Engineer: The target is a STAS domain-containing protein, with the sequence: MTALFSHPSVTVSVDDATLLVVGDVEVTVAADLAASGVKWLKHTELTTISFDFSRVEKASSVAISVLFEWLRICQQRGIQVQSIHFSAPLRRLASLAELDALIEQPTATLAV

The starting minibinder is: MSRFEKAEGFLRRNFRTIDRSPPEYINIETMARFLEIEIAENIPDPEEAERLIELIRELHRELEERIRRRAQ

Predicted structure:
Amino acid sequence: MTALFSHPSVTVSVDDATLLVVGDVEVTVAADLAASGVKWLKHTELTTISFDFSRVEKASSVAISVLFEWLRICQQRGIQVQSIHFSAPLRRLASLAELDALIEQPTATLAV
Amino acid sequence: MSRFEKAEGFLRRNFRTIDRSPPEYINIETMARFLEIEIAENIPDPEEAERLIELIRELHRELEERIRRRAQ
């Protein structure tokens, strides 16, 4: 496990080709948090990765926005996104924003 | 860079990300509304919160207009 970002409210790490986000993604931390994953994604040699937000327990639209920044880099570099895991509160928020296809089938959704 | 300036930069990048390669499945209006609510609930300084909410509304309006022009 490799730590990319550490803050009292939230951590980002990589474990077996999965970016794990644990804690509360606050808007005042989001820029630095997003940048840490962007930096890692720009330099990784991995061609397939996953994102795990299952331990982000608050329904946070900021967390979803961070994911979009990371997905953009994956698309730019041709990195395949194998899976996206949300906590129950985050998944409910994502459903209201009509993101179910992305979360359930990220490989197929992002191929377009 | 201040926490406010970092939040502002993040919001501008988020709307640019949606604009450049929007997932076809995003309800942009709903996402903008959720961002406004999150700012209102989590930014304690009311002047900073108001400025960030106004920014979200401006970015959302500009994005919708760009999308509308592309669809014509």
């Amino acid at each position: 496990m490799t730590a990319l970002f550490s803050h009292p409210s939230v951590t980002v790490s990589v474990d077996d080709a999965t970016l794990l986000v644990v804690g509360d993604v606050e808007v005042t931390v989001a820029a630095d948090l997003a940048a840490s994953g962007v930096k890692w994604l720009k330099h990784t040699e991995l061609t397939t990765i996953s994102f795990d937000f299952s331990r982000v327990e608050k329904a946070s639209s900021v967390a979803i926005s961070v994911l979009f920044e990371w997905l953009r880099i994956c698309q730019q570099r041709g990195i395949q996104v194998q899976s996206i895991h949300f906590s129950a509160p985050l998944r409910r928020l994502a459903s209201l924003a009509e993101l179910d296809a992305l979360i359930e089938q990220p490989t197929a959704t992002l191929a377009v | 860079m201040s926490r406010f300036e970092k939040a502002e930069g993040f919001l501008r990048r988020n709307f640019r990300t949606i604009d450049r390669s929007p997932p076809e499945y995003i309800n942009i209006e709903t996402m903008a509304r959720f961002l406004e609510i999150e700012i209102a609930e989590n930014i304690p300084d009311p002047e900073e919160a108001e400025r960030l909410i106004e920014l979200i509304r401006e970015l959302h309006r500009e994005l919708e207009e760009r999308i509308r022009r592309r669809a014509q």

Analyst: Every structure and every effect on binding here comes from a prediction model's assessment of the interface, not from measurement.

Engineer: What does the swap K6->Y in the binder's first helix do?

Analyst: It is predicted to impair binding. K6 forms a salt bridge with target D32, which a neutral tyrosine cannot make. That loss is a plausible cause, though the model cannot place the variant reliably, so its new contacts are unknown.

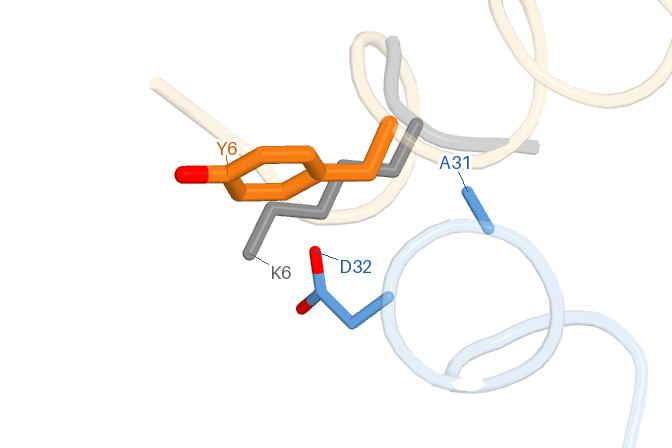
K6->Y near target A31 and D32, with the old side chain gray, the new one orange and target residues blue. Only one of the repeated predictions is pictured each time, with dashes for its possible hydrogen bonds; the description keeps to bonds found in a majority of the models.

Engineer: What about F10->R in the first helix, with N27->E in the loop after it?

Analyst: The pair is inferior by the score, and its placement is uncertain. Binder F10 lies on a largely nonpolar patch including target A30, A31, V62 and V66, while binder N27 hydrogen bonds to target E98. Burying a charge and setting two acids side by side could each be costly.

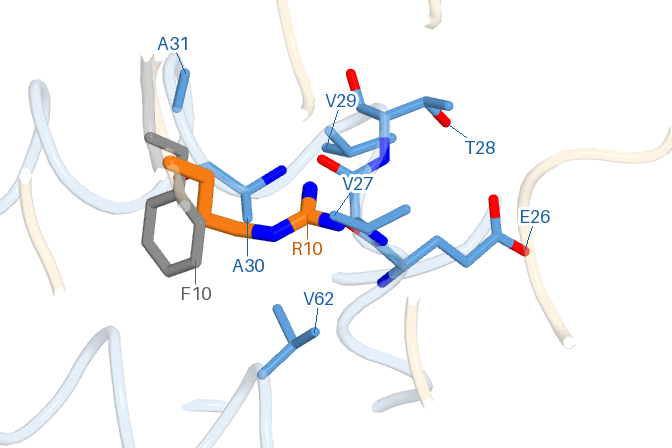
F10->R, laid onto the earlier design's pose, beside target E26 through A31 and V62.

Engineer: And N27->R alone?

Analyst: By the model, that variant is less likely to bind. N27 sits against target A97 and E98, with a hydrogen bond between its backbone and that of A97. Arginine might seem a good partner for E98, but no dependable arrangement emerges. Perhaps compact size matters more here than opposite charge.

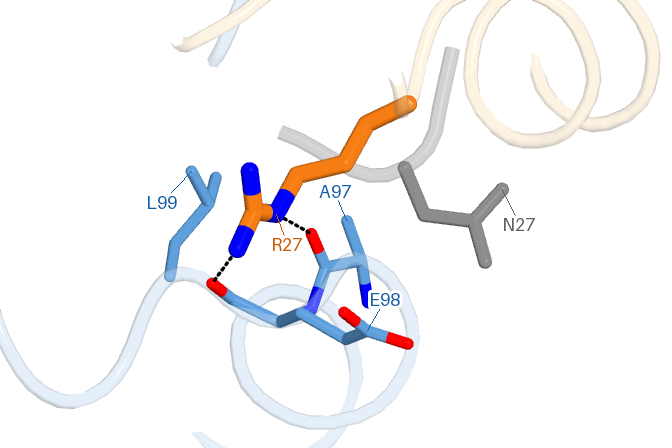
N27->R with target A97, E98 and L99.

Engineer: How does R13->A fare alongside T30->I in the second helix?

Analyst: Together they are predicted to impair binding. Alanine cannot keep the salt bridge from binder R13 to target E69, and isoleucine adds bulk where binder T30 meets target A97. The modelled complex is too uncertain to show which matters.

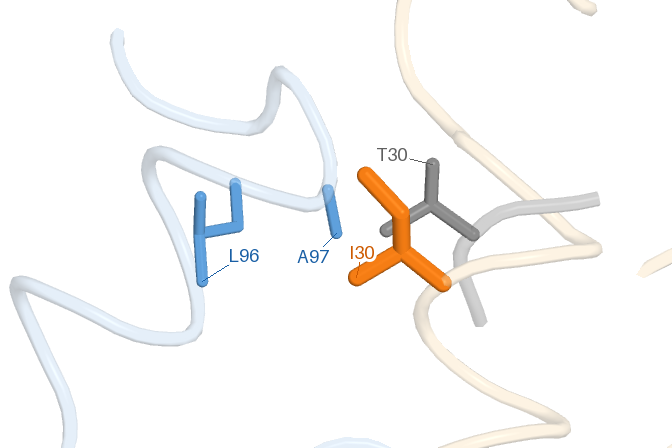
T30->I beside target L96 and A97.

Engineer: Suppose N27->H comes with E38->S in the second helix.

Analyst: That is inferior by the score, with no trustworthy geometry. Binder E38 hydrogen bonds to target S60 and S61 and to the backbone of S61 and V62. Serine is probably too short to do the same, though histidine may also disturb the binder's loop.

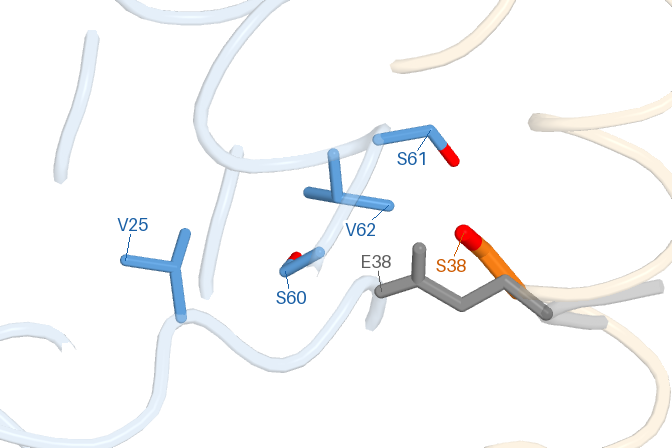
E38->S, laid onto the earlier design's pose, with target V25, S60, S61 and V62.

Engineer: What happens with N27->D and L35->V?

Analyst: Binding becomes less likely, by the model. Aspartate would bring a negative charge beside target E98, and valine shortens a second-helix side chain that touches target S61. Both explanations rest on the old contacts, since the new ones are unresolved.

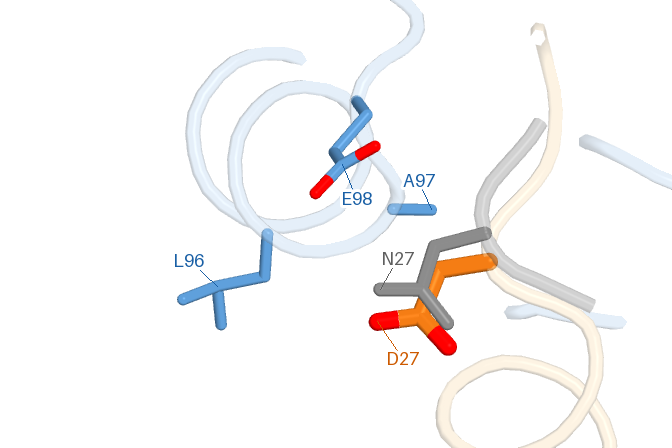
N27->D near target L96, A97 and E98.

Engineer: And the loop swap Y25->R with E38->Y?

Analyst: This pair is predicted to impair binding, so the start remains the running best. It removes the ring resting on target A101 and T109 and the carboxylate bonded around target S60. The model finds no convincing fit for the replacements.

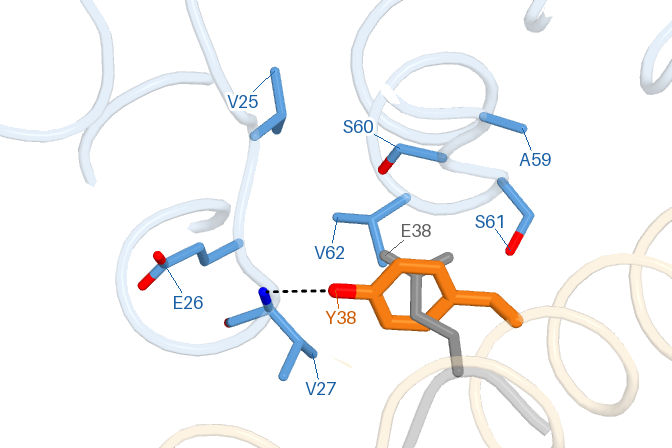
E38->Y among target V25 through V27 and A59 through V62.

Engineer: What about S21->I in the loop and F34->L in the second helix?

Analyst: They are predicted to improve binding greatly, and both enter the running best. Binder S21 has no steady partner, whereas I21 nestles against target F68, L102 and L110. Binder L34 keeps the phenylalanine's contacts with target L93 and L96 and its backbone hydrogen bond to S61. Binder R20 and P22 also gain contacts with target A111 and T109 respectively, while binder E38 loses its bond to the backbone of target V62. Covering more nonpolar surface is a reasonable explanation, but the trial does not separate the swaps.

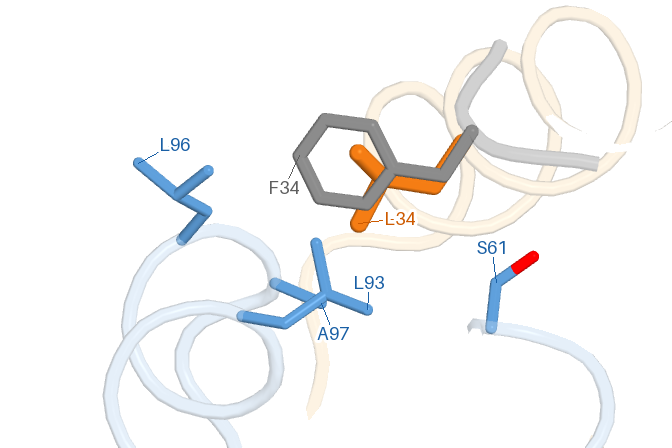
F34->L with target S61, L93, L96 and A97.

Engineer: From that design, what does R20->S do?

Analyst: Predicted binding is about unchanged, and the running best keeps R20. At the end of the first helix, this arginine touches target A111 and V112 and shares a backbone hydrogen bond with A111. Serine only grazes target Q75, which suggests those contacts contribute little.

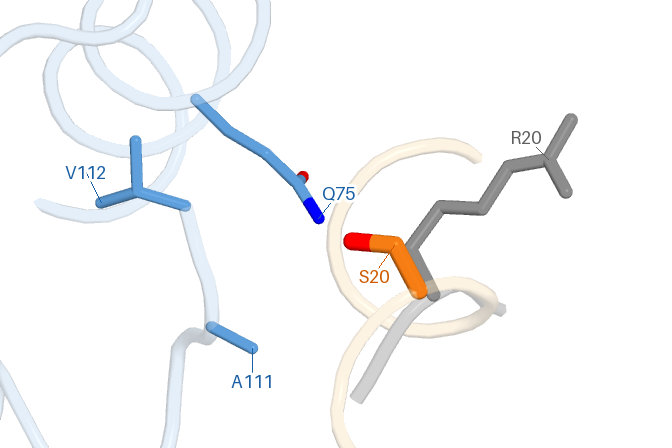
R20->S near target Q75, A111 and V112.

Engineer: How does E38->Y do on its own?

Analyst: It is inferior by the score. Tyrosine hydrogen bonds to the backbone of target V25 and V27 and lies against E26, V27, S60 and V62. However, the glutamate's bonds to target S60 and the S61 backbone disappear. The broader contact apparently fails to replace a well-placed carboxylate.

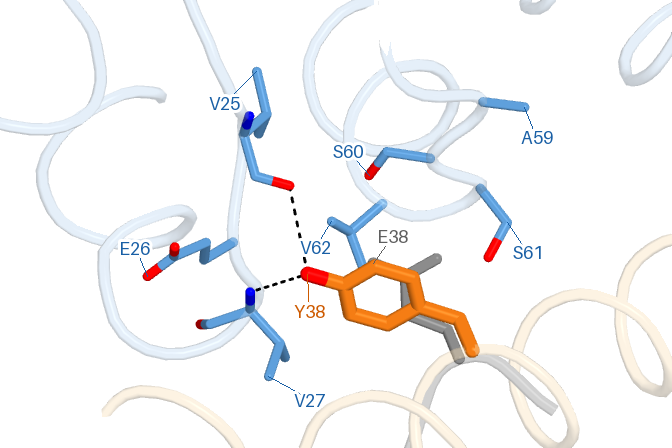
E38->Y beside target V25 through V27 and A59 through V62.

Engineer: What of R16->H in the first helix, with L34->P?

Analyst: The model makes this variant far less likely to bind. Histidine removes a positive charge near target R72 but finds no steady partner. Proline only brushes target S61 and L93, giving up leucine's fit against L93 and L96. Lacking a backbone amide hydrogen, it may also distort the helix. Binder R20, I21 and P22 lose contacts too.

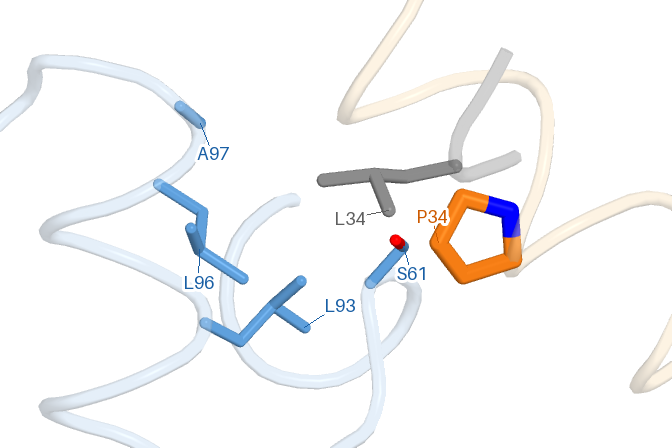
L34->P with target S61, L93, L96 and A97.

Engineer: And R13->K with L34->H?

Analyst: The combination is predicted to impair binding. Lysine preserves the salt bridge to target E69. Histidine touches target A59 and L93 but loses L96 and the bond to S61, and contacts along the binder's first helix shift. A polar ring may suit those target leucines poorly, although the lysine could share the blame.

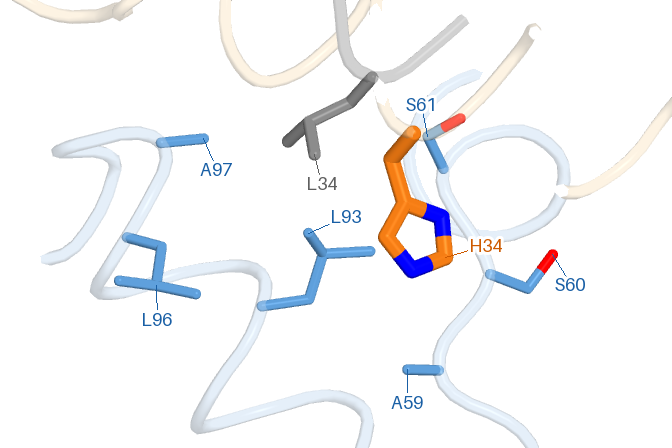
L34->H among target A59 through S61, L93, L96 and A97.

Engineer: What does I26->A do in the loop?

Analyst: It is far inferior by the score. I26 presses against target F68 and L99, while alanine merely skims A97, E98 and L99. Other contacts go as well, including that of binder M31 with target I64. The loop seems to need a substantial nonpolar side chain here to seat it.

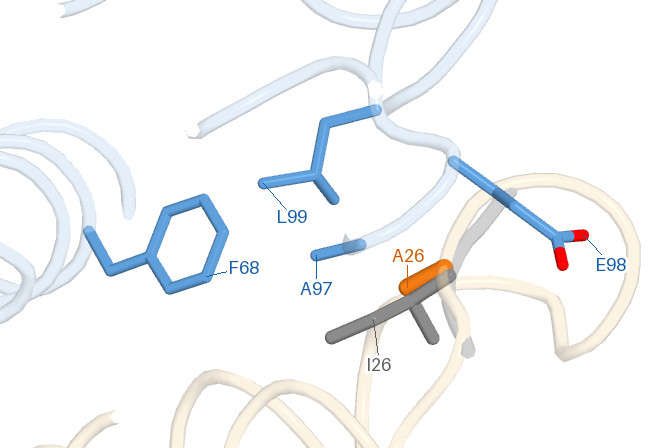
I26->A near target F68, A97, E98 and L99.

Engineer: How about F10->S?

Analyst: It is predicted to impair binding severely, and the binder's position becomes uncertain. In the running best, F10 covers target A30, A31, A34, V62, S65 and V66, spanning two helices. A small polar serine would presumably leave that space unfilled.

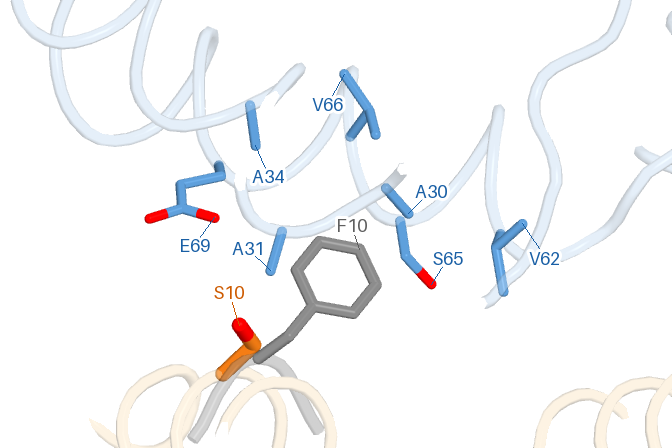
F10->S, laid onto the earlier design's pose, with target A30, A31, A34, V62, S65, V66 and E69.

Engineer: What comes of R13->L plus N27->D?

Analyst: That design is much less likely to bind, by the model. Leucine still touches target E69 but makes no salt bridge. Aspartate keeps the backbone bond to target A97, yet trades the hydrogen bond with E98 for a meeting of like charges. Binder R20 also lets go of target A111. Poorer charge matching at either swapped site could contribute.

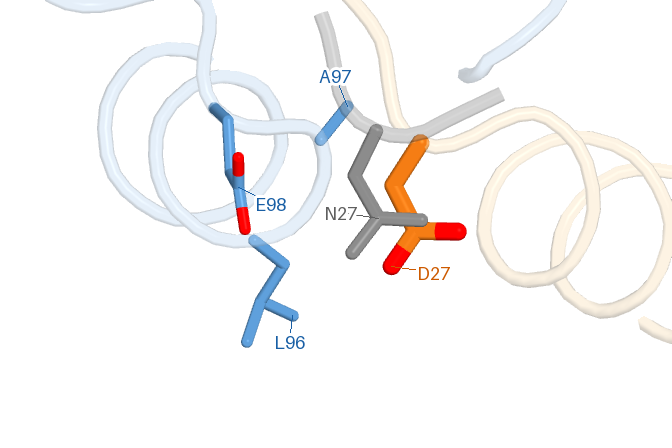
N27->D beside target L96, A97 and E98.

Engineer: And R13->Y with I21->V?

Analyst: By the score it is far inferior, and its contacts cannot be read reliably. Tyrosine removes the charge paired with target E69, while valine has less reach toward target F68, L102 and L110. Their separate costs are unknown.

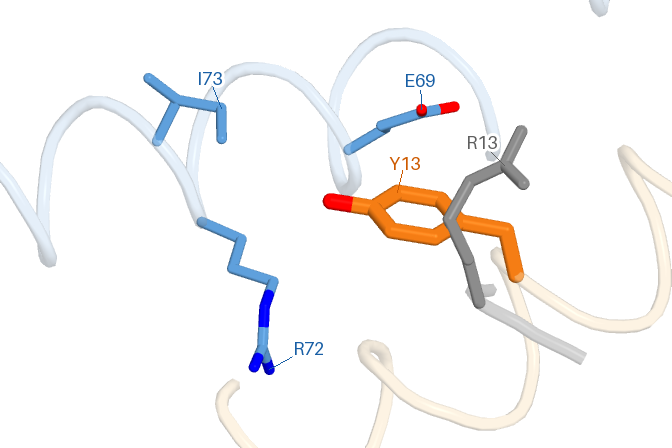
R13->Y with target E69, R72 and I73.

Engineer: What does F10->Y do?

Analyst: It makes binding much less likely, by the model, which settles on no credible complex. Tyrosine adds only a hydroxyl, but the patch around target A30, V62 and V66 may offer it neither room nor a partner. A snug nonpolar site would also fit the serine and arginine results.

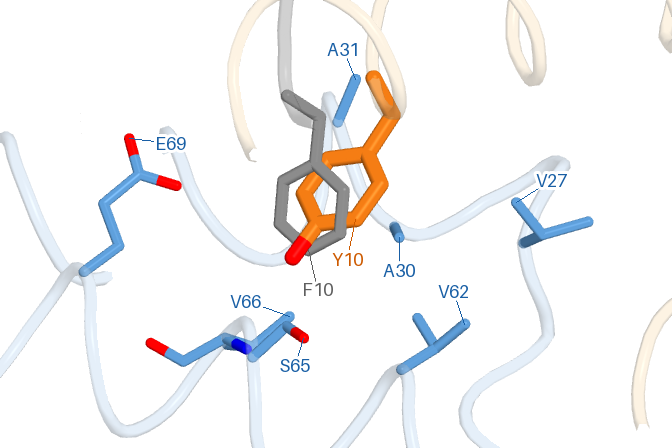
F10->Y among target V27, A30, A31, V62, S65, V66 and E69.

Engineer: What about N14->T in the first helix?

Analyst: This swap is predicted to improve binding and joins the running best. Like asparagine, threonine touches target S65 and hydrogen bonds to it, so the local contacts do not explain the gain. Further along, binder T17 and R20 gain hydrogen bonds to target R72 and Q75 respectively, though binder R13 nears the like charge of R72 and R20 loses some contact with target A111. The helix may settle a little differently.

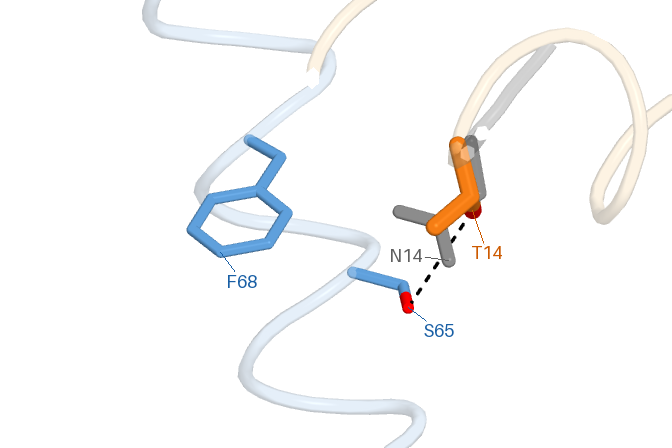
N14->T beside target S65 and F68.

Engineer: And Y25->R with N27->Y?

Analyst: The pair is predicted to impair binding sharply. Binder R25 finds no lasting contact where the ring meets target A101 and T109 in the running best. Binder Y27 retains the backbone bond to target A97 but loses the hydrogen bond to E98. Either loss could loosen the loop.

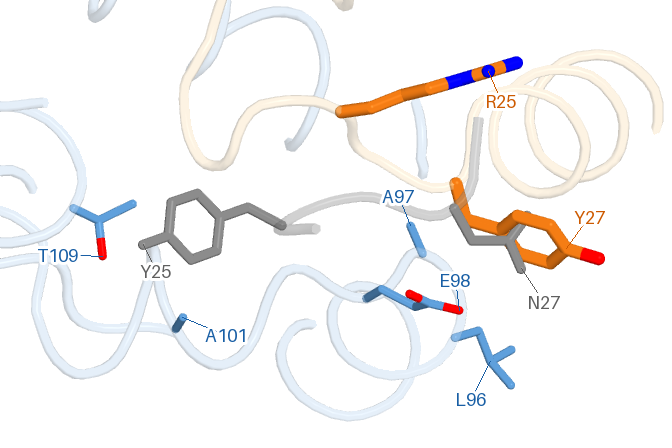
N27->Y and Y25->R with target L96, A97, E98, A101 and T109.

Engineer: Which design ranks highest overall?

Analyst: The one carrying S21->I, F34->L and N14->T, which is far superior to the start by the score and has a confidently predicted interface. Its sequence is: MSRFEKAEGFLRRTFRTIDRIPPEYINIETMARLLEIEIAENIPDPEEAERLIELIRELHRELEERIRRRAQ

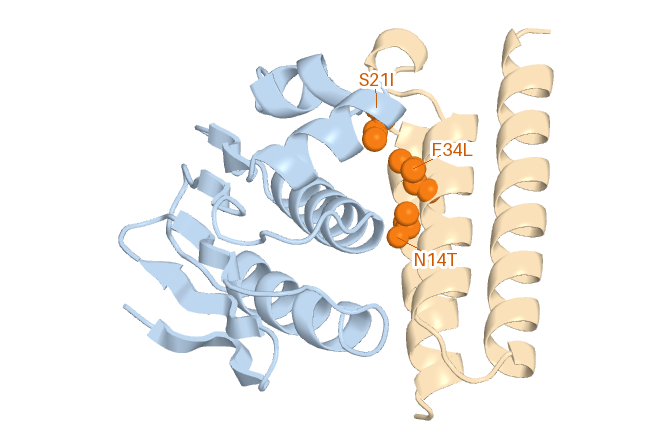
The final complex, with the target pale blue, the binder pale orange and side chains that differ from the start as orange spheres.

Engineer: What does this target want from a binder?

Analyst: The predictions favor well-fitted nonpolar side chains, most clearly binder F10 against target A30, A31, V62 and V66, and binder I26 against target F68 and L99. Binder I21, near target F68 and L102, and binder L34, on target L93, are favored as a pair. Binder Y25 on target A101 and T109 looks useful, though it never changes alone.

Around these, the predictions favor matched polar partners: positive residues at binder positions 6 and 13 for target D32 and E69, binder T14 for target S65, a compact neutral N27 for target A97 and E98, and binder E38 for target S60 and S61. Binder position 20 appears tolerant, at least of serine.

They disfavor shrinking I26, adding polarity at F10, placing arginine at 27, or replacing K6 or E38 with tyrosine. On the weaker evidence of paired swaps, they also argue against an acid at binder position 27, an uncharged residue at 13, and proline or histidine at 34.